# Nanobody variants against a Thermococcaceae nucleotidyl transferase domain

An aspartate on a loop, directly after a glycine and a serine, marks this site on the polymerase nucleotidyl transferase domain-containing protein from Thermococcaceae. Every structure and effect described here is computed, and none rests on a binding measurement.

Target sequence: MNSREKLIKELIERGRKQYLMIKNYHLYLPSIKKACEKIFGNCEVYVFGSVLTGKFTAGSDVDLLIKVPNPPKSLRAKAEVEAKIEELAGLPDYHPFEFHIVDEEGFKWYVEKLKIKLKRVS

Starting nanobody: QLQLVESGGGLVQAGGSMRLSCAASGTSDIYYTGWHRQAPGKQRELVAKIGRDFPNYDDSVKGRFTISRDNTKNTVYLQMNSLKVEDTAVYYCAARLSRADGYLYWGQGTQVTVSS

A model of the two together, with the target as the first chain:
Amino acid sequence: MNSREKLIKELIERGRKQYLMIKNYHLYLPSIKKACEKIFGNCEVYVFGSVLTGKFTAGSDVDLLIKVPNPPKSLRAKAEVEAKIEELAGLPDYHPFEFHIVDEEGFKWYVEKLKIKLKRVS
Amino acid sequence: QLQLVESGGGLVQAGGSMRLSCAASGTSDIYYTGWHRQAPGKQRELVAKIGRDFPNYDDSVKGRFTISRDNTKNTVYLQMNSLKVEDTAVYYCAARLSRADGYLYWGQGTQVTVSS
């Protein structure tokens, strides 16, 4: 097996792992919620997007809307908090979760302006 | 090879609107696109990004800027409304081909100047 064939097999396996995480996203939600609670105290976690409709692929995201009292305001600060969530929740380097961290006003923006349907996690 | 071309920049009065475009060529599959800006003497900062489905915004532009994607044209747009003098910057689009890809591909930048 040459180096190109080995790389192709690794990419296929990565895609399979991503798809399985998306299909089984609910198994990761308790750890993600606990991580958010550790960082913010109070948090509400919601799922939206293609995972709720069942129309997803290995390239899809698992979109999480995370409502907290004092969210980071800049995208740089959001990225720093997201890295901490990933560490505390024990997520692998390649995971499908996309975090949308908002306060009450931002939550209303997603629901009312983008008209997304949500499923609350606990 | 992925190439990104920004267009739509220019001079606009405060309170005005402007639409930037980021056209991609050389590939069909982009994981996400972001708009960055760099004001004189400041570091380049991400202000809006869009993955496959949903956007994220820096709070400084939320409610005023809207990022959107047209997959039929392989183009990402930044609609900028209620522009302020502090929005004056060179705006760059950047793209990433996969979630795991460490490389950002950059456009040449387009100047946006907001006058009082």
């Amino acid at each position: 097996m040459n180096s190109r064939e080995k790389l192709i097999k690794e990419l296929i396996e990565r895609g399979r792992k991503q798809y399985l995480m998306i299909k089984n996203y609910h198994l990761y939600l308790p750890s993600i919620k606990k991580a958010c609670e550790k960082i913010f105290g109070n948090c509400e976690v919601y799922v939206f997007g293609s995972v709720l409709t069942g129309k997803f692929t290995a390239g899809s995201d698992v979109d999480l809307l995370i409502k907290v009292p004092n969210p980071p305001k800049s995208l740089r600060a959001k990225a720093e908090v997201e890295a901490k969530i990933e560490e505390l929740a024990g997520l692998p380097d390649y995971h499908p979760f996309e975090f949308h961290i908002v306060d009450e006003e931002g939550f209303k923006w997603y629901v009312e302006k983008l008209k997304i349907k949500l499923k609350r996690v606990s | 090879q992925l190439q990104l071309v920004e267009s739509g920049g220019g001079l606009v009065q405060a309170g005005g609107s402007m639409r930037l475009s980021c056209a991609a060529s050389g590939t069909s599959d982009i994981y996400y696109t972001g708009w960055h800006r760099q004001a004189p003497g400041k570091q380049r900062e991400l202000v809006a990004k869009i993955g496959r489905d949903f956007p994220n915004y820096d709070d400084s532009v939320k409610g005023r800027f809207t990022i959107s994607r047209d997959n039929t044209k392989n183009t990402v747009y930044l609609q900028m409304n209620s522009l302020k003098v502090e929005d004056t910057a060179v705006y760059y689009c950047a793209a990433r081909l996969s979630r795991a890809d460490g490389y950002l591909y950059w456009g040449q930048g387009t100047q946006v100047t907001v006058s009082s």

That aspartate is Asp61. The site also includes Phe48, Asp63, Glu98 and His100 on strands, and Arg14, Gln18, Leu75, Lys78, Tyr110 and Leu114 on helices. All swaps are in the nanobody, which is numbered sequentially rather than by an antibody scheme. Each candidate is made from, and compared with, the best design so far, called the baseline.

## R99M

Methionine replaces Arg99 in CDR3, whose contacts are unknown because the starting design cannot be reliably placed on the target. Computed binding goes down. The candidate cannot be placed either, so no contact explains the result, and arginine stays.

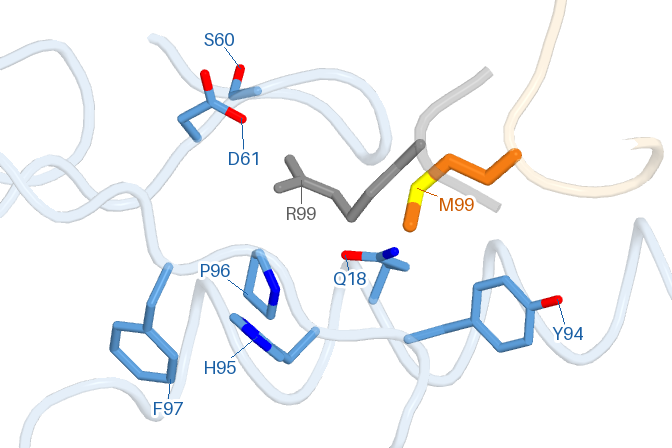
R99M near target Gln18, Asp61 and Pro96, with the old side chain gray, the new one orange and target residues blue. In every panel, a dashed line is a polar contact in that particular model; the text follows the consensus of the predictions, so the two can differ.

## R99F

The same arginine, still without defined partners, becomes phenylalanine. This candidate is predicted to bind more weakly and is set aside. Its position is also uncertain, leaving the lost charge as only a possible cause.

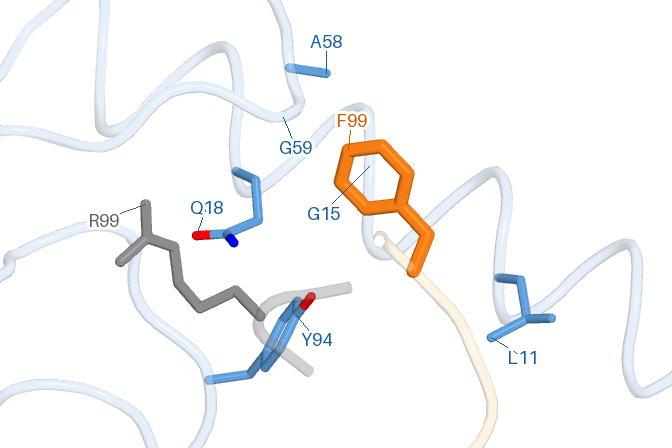
R99F near target Leu11, Gln18 and Tyr94, with the old binder laid onto the new pose.

## N56Q

Asn56 in CDR2, which has no assignable contacts, is lengthened to glutamine. Computed binding goes up, and N56Q enters the baseline. The complex is now well defined: Gln56 hydrogen-bonds to the target's Lys78, Glu98 and Phe99 backbone and rests against His100. The extra methylene may bring the amide within reach of these partners.

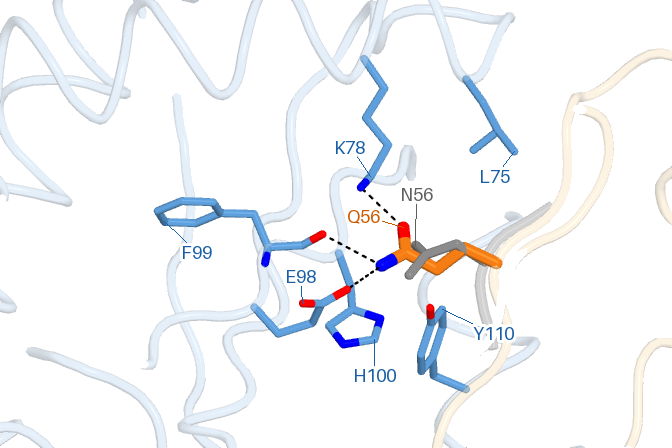
N56Q with target Lys78, Glu98, Phe99 and His100.

## Y31R

Tyr31 in CDR1, which hydrogen-bonds to target Asp61, becomes arginine. The swap is expected to hurt and is dropped. The nanobody no longer has a dependable placement, suggesting that a complementary charge cannot stand in for the phenol ring.

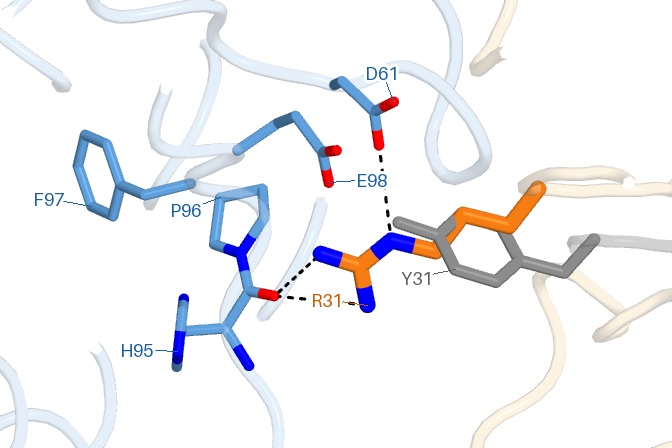
Y31R beside target Asp61, Pro96 and Glu98.

## A100I

Isoleucine replaces Ala100, a CDR3 residue lying against target Tyr94. The candidate is predicted to bind far more tightly and becomes the baseline. Ile100 packs against target Arg14 and Gln18, and its backbone hydrogen-bonds to Arg14. The binder's adjacent Arg99 gains hydrogen bonds to Gln18 and the Ala58 backbone. The larger side chain probably seats the loop against the helix.

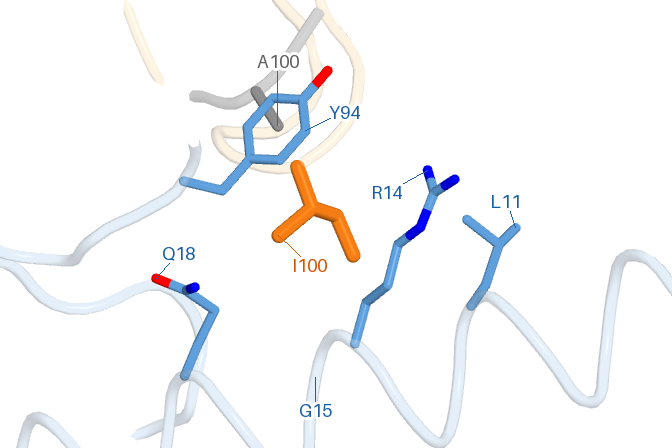
A100I among target Arg14, Gln18 and Tyr94.

## Q56D

Aspartate replaces Gln56, which contacts target Lys78, Glu98, Phe99 and His100. Computed binding goes down sharply, and the baseline stands. Asp56 forms a salt bridge with Lys78 and touches Leu75, but the amide's hydrogen bonds disappear. The binder's Arg52 and Phe54 also lose contact with target Gly59 and Asp63, respectively. In this background, one ion pair apparently cannot cover those losses.

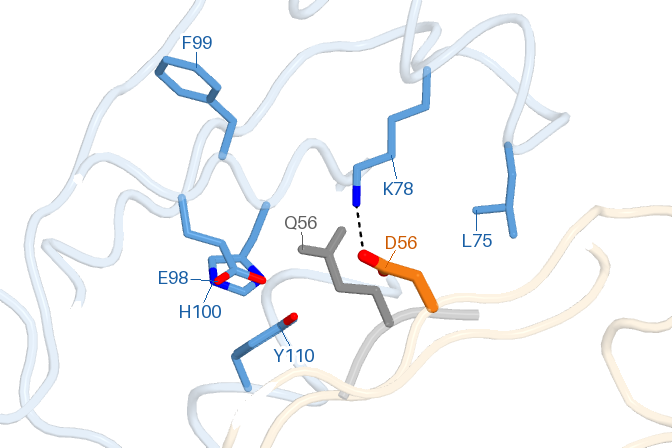
Q56D with target Leu75, Lys78 and Glu98.

## R99H and I100L

Arg99 becomes histidine and Ile100 becomes leucine. On the target, the arginine pairs with Asp61, lies against Pro96, and hydrogen-bonds to Gln18 and the backbones of Ala58, Ser60 and His95, while the isoleucine contacts Arg14 and Gln18. Together the swaps are expected to hurt, and neither is kept.

Leu100 retains the isoleucine's contacts and adds target Gly15. His99 touches Gln18, Gly59 and Pro96, but of the polar links keeps only that to Ser60. This thinner network is a plausible cause, although the two effects cannot be separated.

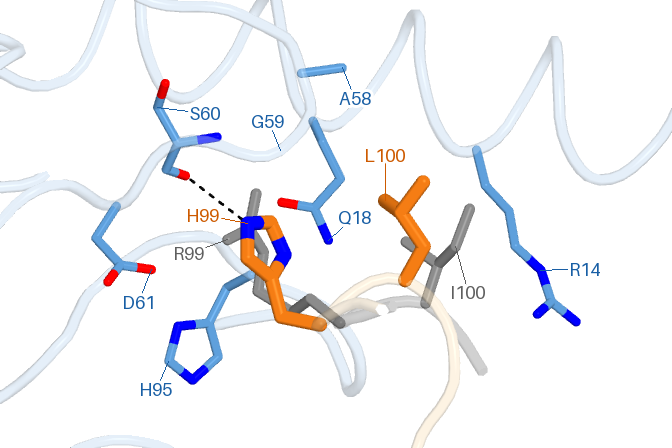
R99H and I100L near target Arg14, Gln18, Ser60 and Asp61.

## D58Q

Glutamine replaces Asp58 in CDR2, which sits against target Ser74 and Leu75 and hydrogen-bonds to the Leu75 backbone. The candidate is predicted to bind much more weakly and is discarded. Gln58 keeps the packing but loses the hydrogen bond. A short carboxylate likely suits the exposed backbone NH at the start of this helix.

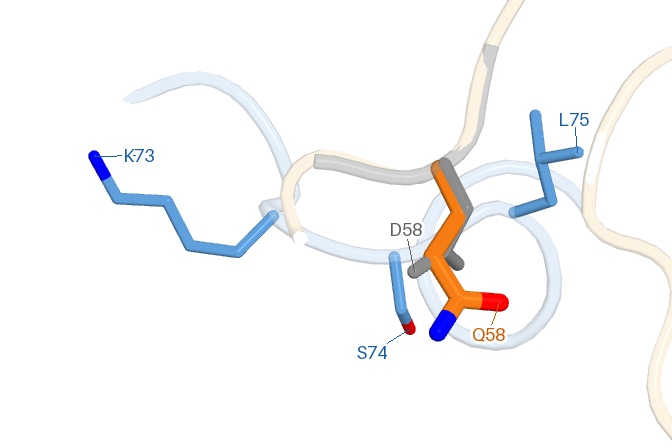
D58Q beside target Lys73, Ser74 and Leu75.

## R52L

Arg52 in CDR2, hydrogen-bonded to the backbone of target Gly59, becomes leucine. Computed binding goes down steeply, so arginine remains. No reliable complex emerges, but a branched hydrocarbon is presumably a poor match for this acidic loop.

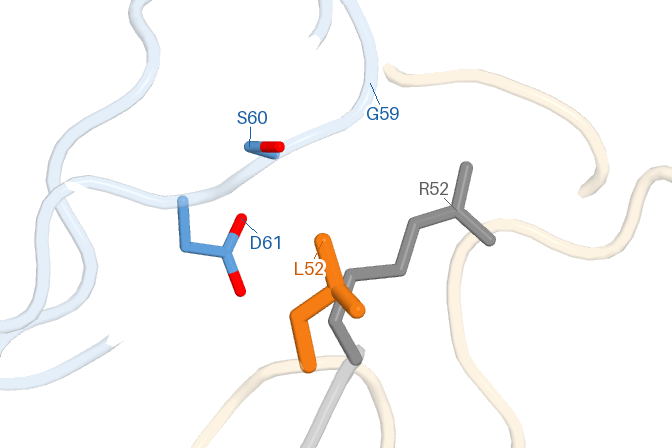
R52L near target Gly59, Ser60 and Asp61, with the variant laid onto the earlier design's pose.

## G51I

Gly51 in CDR2, which only grazes target Asp61, becomes isoleucine. Computed binding is essentially unchanged, and the baseline stays. Ile51 merely brushes Asp61 and Glu98, yet its neighbours change partners. Arg52 trades its bond to target Gly59 for salt bridges with Asp61 and Asp63, and Phe54 leaves target Gly49 and Asp63 for Tyr110. Gains and losses seem to cancel.

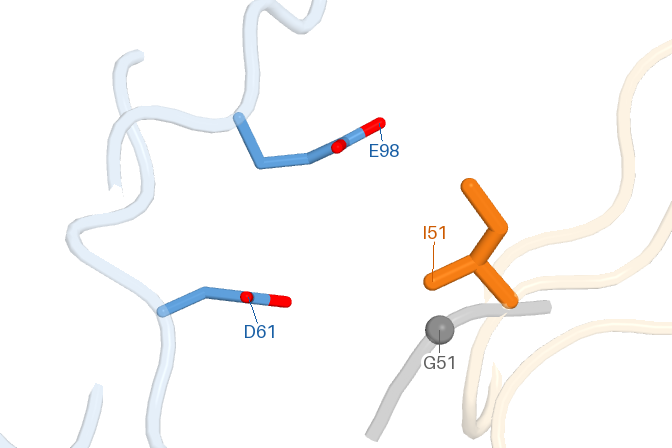
G51I with target Asp61 and Glu98.

## R52K

Lysine replaces Arg52, the partner of the target's Gly59 backbone. The candidate is predicted to bind about as tightly and is not adopted. Lys52 loses the hydrogen bond and makes only marginal contact with Gly59 and Asp61. Given the leucine result, positive charge appears to matter more than that bond.

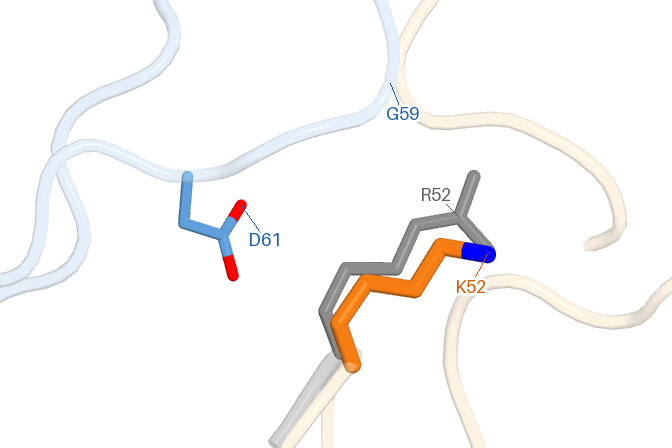
R52K beside target Gly59 and Asp61.

## G51I and Q56D

This candidate combines isoleucine in place of Gly51, which skims target Asp61, with aspartate in place of Gln56, which meets target Lys78, Glu98, Phe99 and His100. Computed binding goes up, and both swaps join the baseline.

Asp56 lies against Leu75 and Lys78 and forms a salt bridge with the latter, which is no longer close to the binder's like-charged Lys49. Ile51 hardly meets the target, but Arg52 again pairs with Asp61 and Asp63, and Phe54 reaches Tyr110. Neither swap is expected to help alone, so replacing the flexible glycine may favor a CDR2 shape in which aspartate becomes useful.

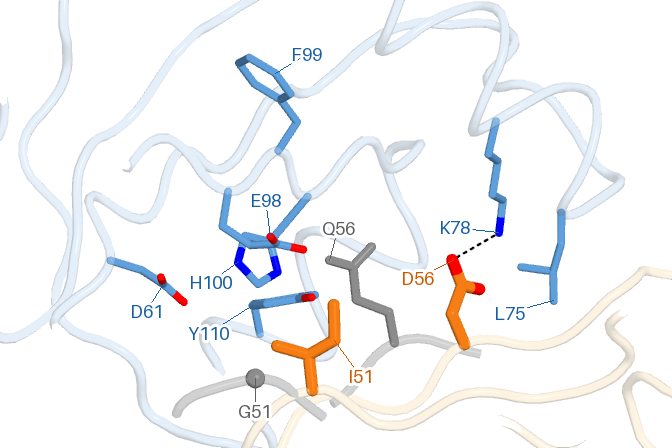
G51I and Q56D with target Asp61, Leu75, Lys78 and Glu98.

## R52K and I100Y

Arg52, now paired with target Asp61 and Asp63, becomes lysine, while Ile100, against target Arg14 and Ala58, becomes tyrosine. The combination is predicted to bind more weakly and is dropped. Lys52 keeps both salt bridges. Tyr100 shifts to target Gln18 and Tyr94, hydrogen-bonding to the former, while the binder's Arg99 exchanges Gln18 and Ser60 for Phe97 and Glu98. The bulky ring may displace CDR3, though neither swap is isolated on this baseline.

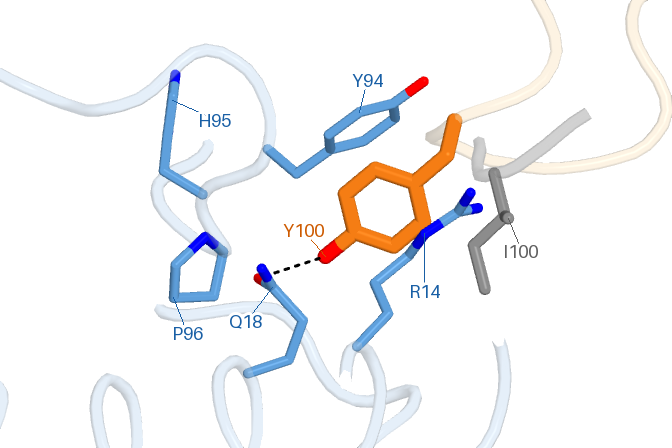
I100Y near target Arg14, Gln18 and Tyr94, with the old binder laid onto the new pose.

## R99M on the current baseline

Methionine again replaces Arg99, which now holds target Asp61, Gln18, Pro96 and nearby backbone. Computed binding goes down by a wide margin, and the swap is rejected. Met99 rests on Asp61 and Pro96 without any salt bridge or hydrogen bond, so length and flexibility alone appear insufficient.

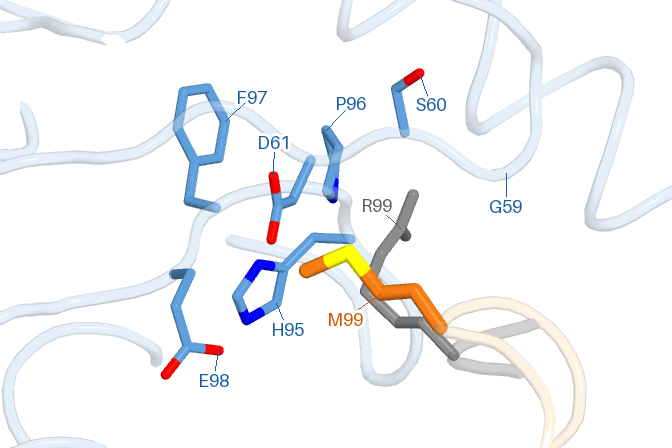
R99M among target Ser60, Asp61, His95 and Pro96.

## R99Y

Tyrosine takes the place of Arg99 in the same polar network around target Asp61. This is expected to hurt greatly, and the baseline holds. The candidate's placement is unresolved, but a rigid, neutral ring probably cannot reproduce the arginine's interactions.

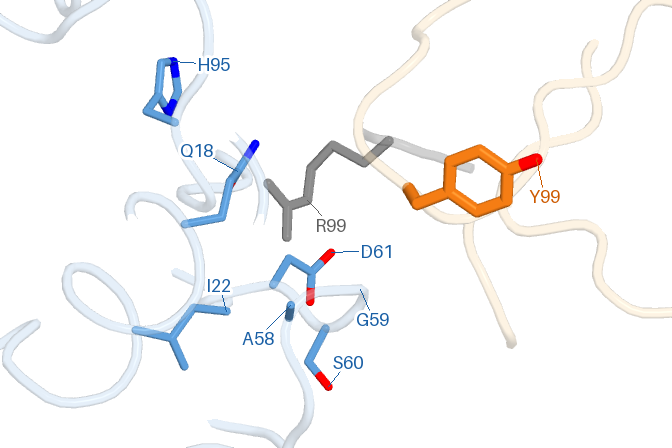
R99Y near target Gln18, Ala58, Ser60 and Asp61.

## F54T and Y57F

In CDR2, Phe54 becomes threonine and Tyr57 becomes phenylalanine. The first nestles among target Phe48, His100, Tyr110 and Leu114, while the second only skirts Lys73, Leu75 and Lys78. Computed binding goes far down, and neither swap is retained. Loss of the Phe54 ring is a likely cause, but the paired change and the lack of a trustworthy complex leave this open.

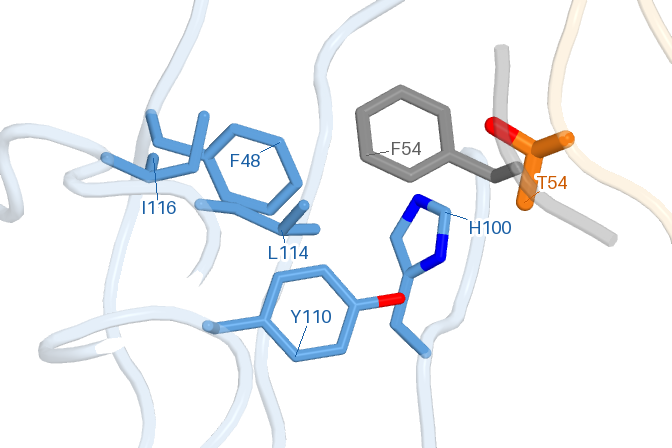
F54T with target Phe48, His100, Tyr110 and Leu114.

## Y31I

Isoleucine replaces Tyr31, which both leans on and hydrogen-bonds to target Asp61. The candidate is predicted to bind far more weakly, so tyrosine stays. Ile31 makes no consistent contact, and the binder's Arg99 loses its bonds to target Gln18 and Ser60 while gaining a salt bridge with Glu98. Tyrosine may therefore also help position CDR3.

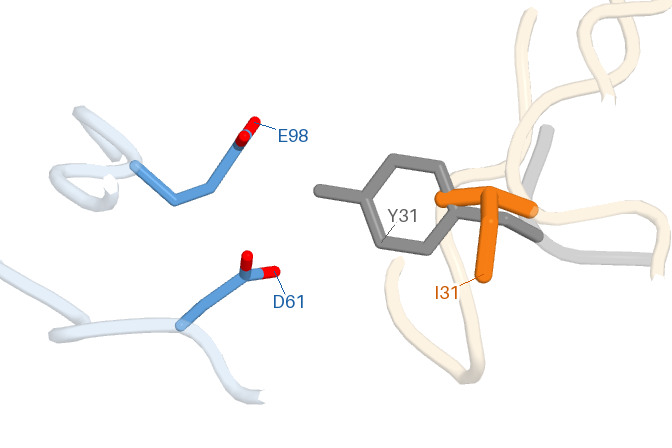
Y31I beside target Asp61 and Glu98.

## F54V

Phe54 alone changes to valine, opposite target Phe48, His100, Tyr110 and Leu114. The swap is expected to hurt severely and is discarded. Val54 scarcely reaches His100, and the binder's Arg52 loses its salt bridge with Asp61. Valine is hydrophobic but seems too small to fill this largely aromatic patch.

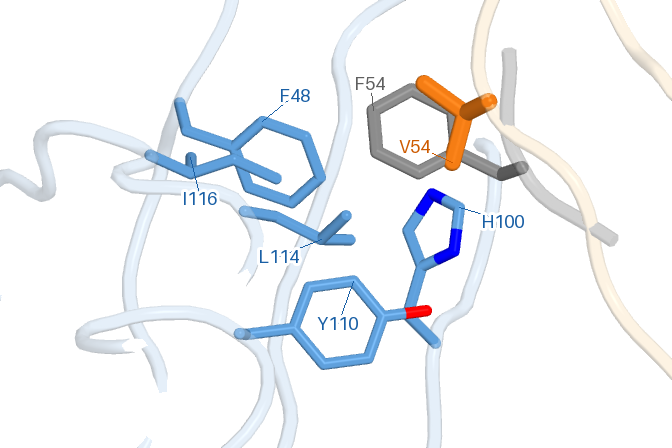
F54V facing target Phe48, His100, Tyr110 and Leu114.

## R99K

Lysine replaces Arg99, with its salt bridge to target Asp61 and its surrounding hydrogen bonds. Computed binding stays about level, and the baseline is unchanged. Lys99 lacks those hydrogen bonds but still meets Pro96 and pairs with both Asp61 and Glu98. The added ion pair may compensate, suggesting that a long, positive side chain is the main requirement.

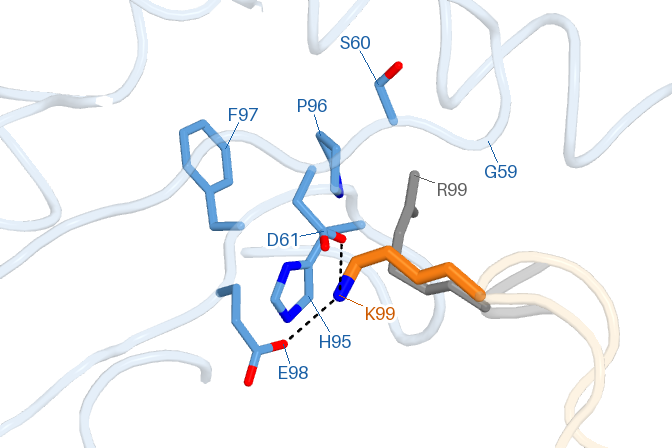
R99K among target Asp61, Pro96 and Glu98.

## The best design and the target's preferences

The best design carries G51I, N56D and A100I and is predicted to bind far more tightly than the start, through a confidently modelled interface.

Final sequence: QLQLVESGGGLVQAGGSMRLSCAASGTSDIYYTGWHRQAPGKQRELVAKIIRDFPDYDDSVKGRFTISRDNTKNTVYLQMNSLKVEDTAVYYCAARLSRIDGYLYWGQGTQVTVSS

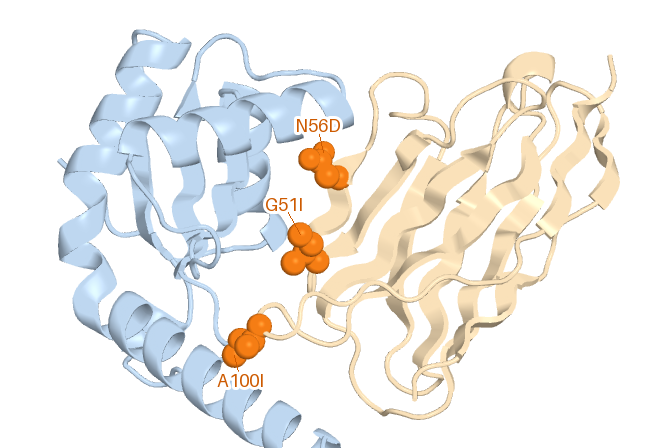
The final complex, with the target pale blue, the binder pale orange and the G51I, N56D and A100I side chains as orange spheres.

The predictions favor a binder that surrounds target Asp61 with tyrosine at position 31 and long, positive side chains at 52 and 99. As a single swap, lysine performs about like arginine at either position, although at 52 this is shown only before Ile51 and Asp56 are present.

They also favor phenylalanine at 54 for the patch around target Phe48 and Tyr110, aspartate at 58 for the Leu75 backbone, and isoleucine at 100 against Arg14. Aspartate at 56 suits target Lys78 when accompanied by Ile51, whereas glutamine is preferred with Gly51.

The changes to avoid, by these predictions, are neutral residues at 52 or 99, a small side chain at 54, glutamine at 58, and arginine or isoleucine at 31.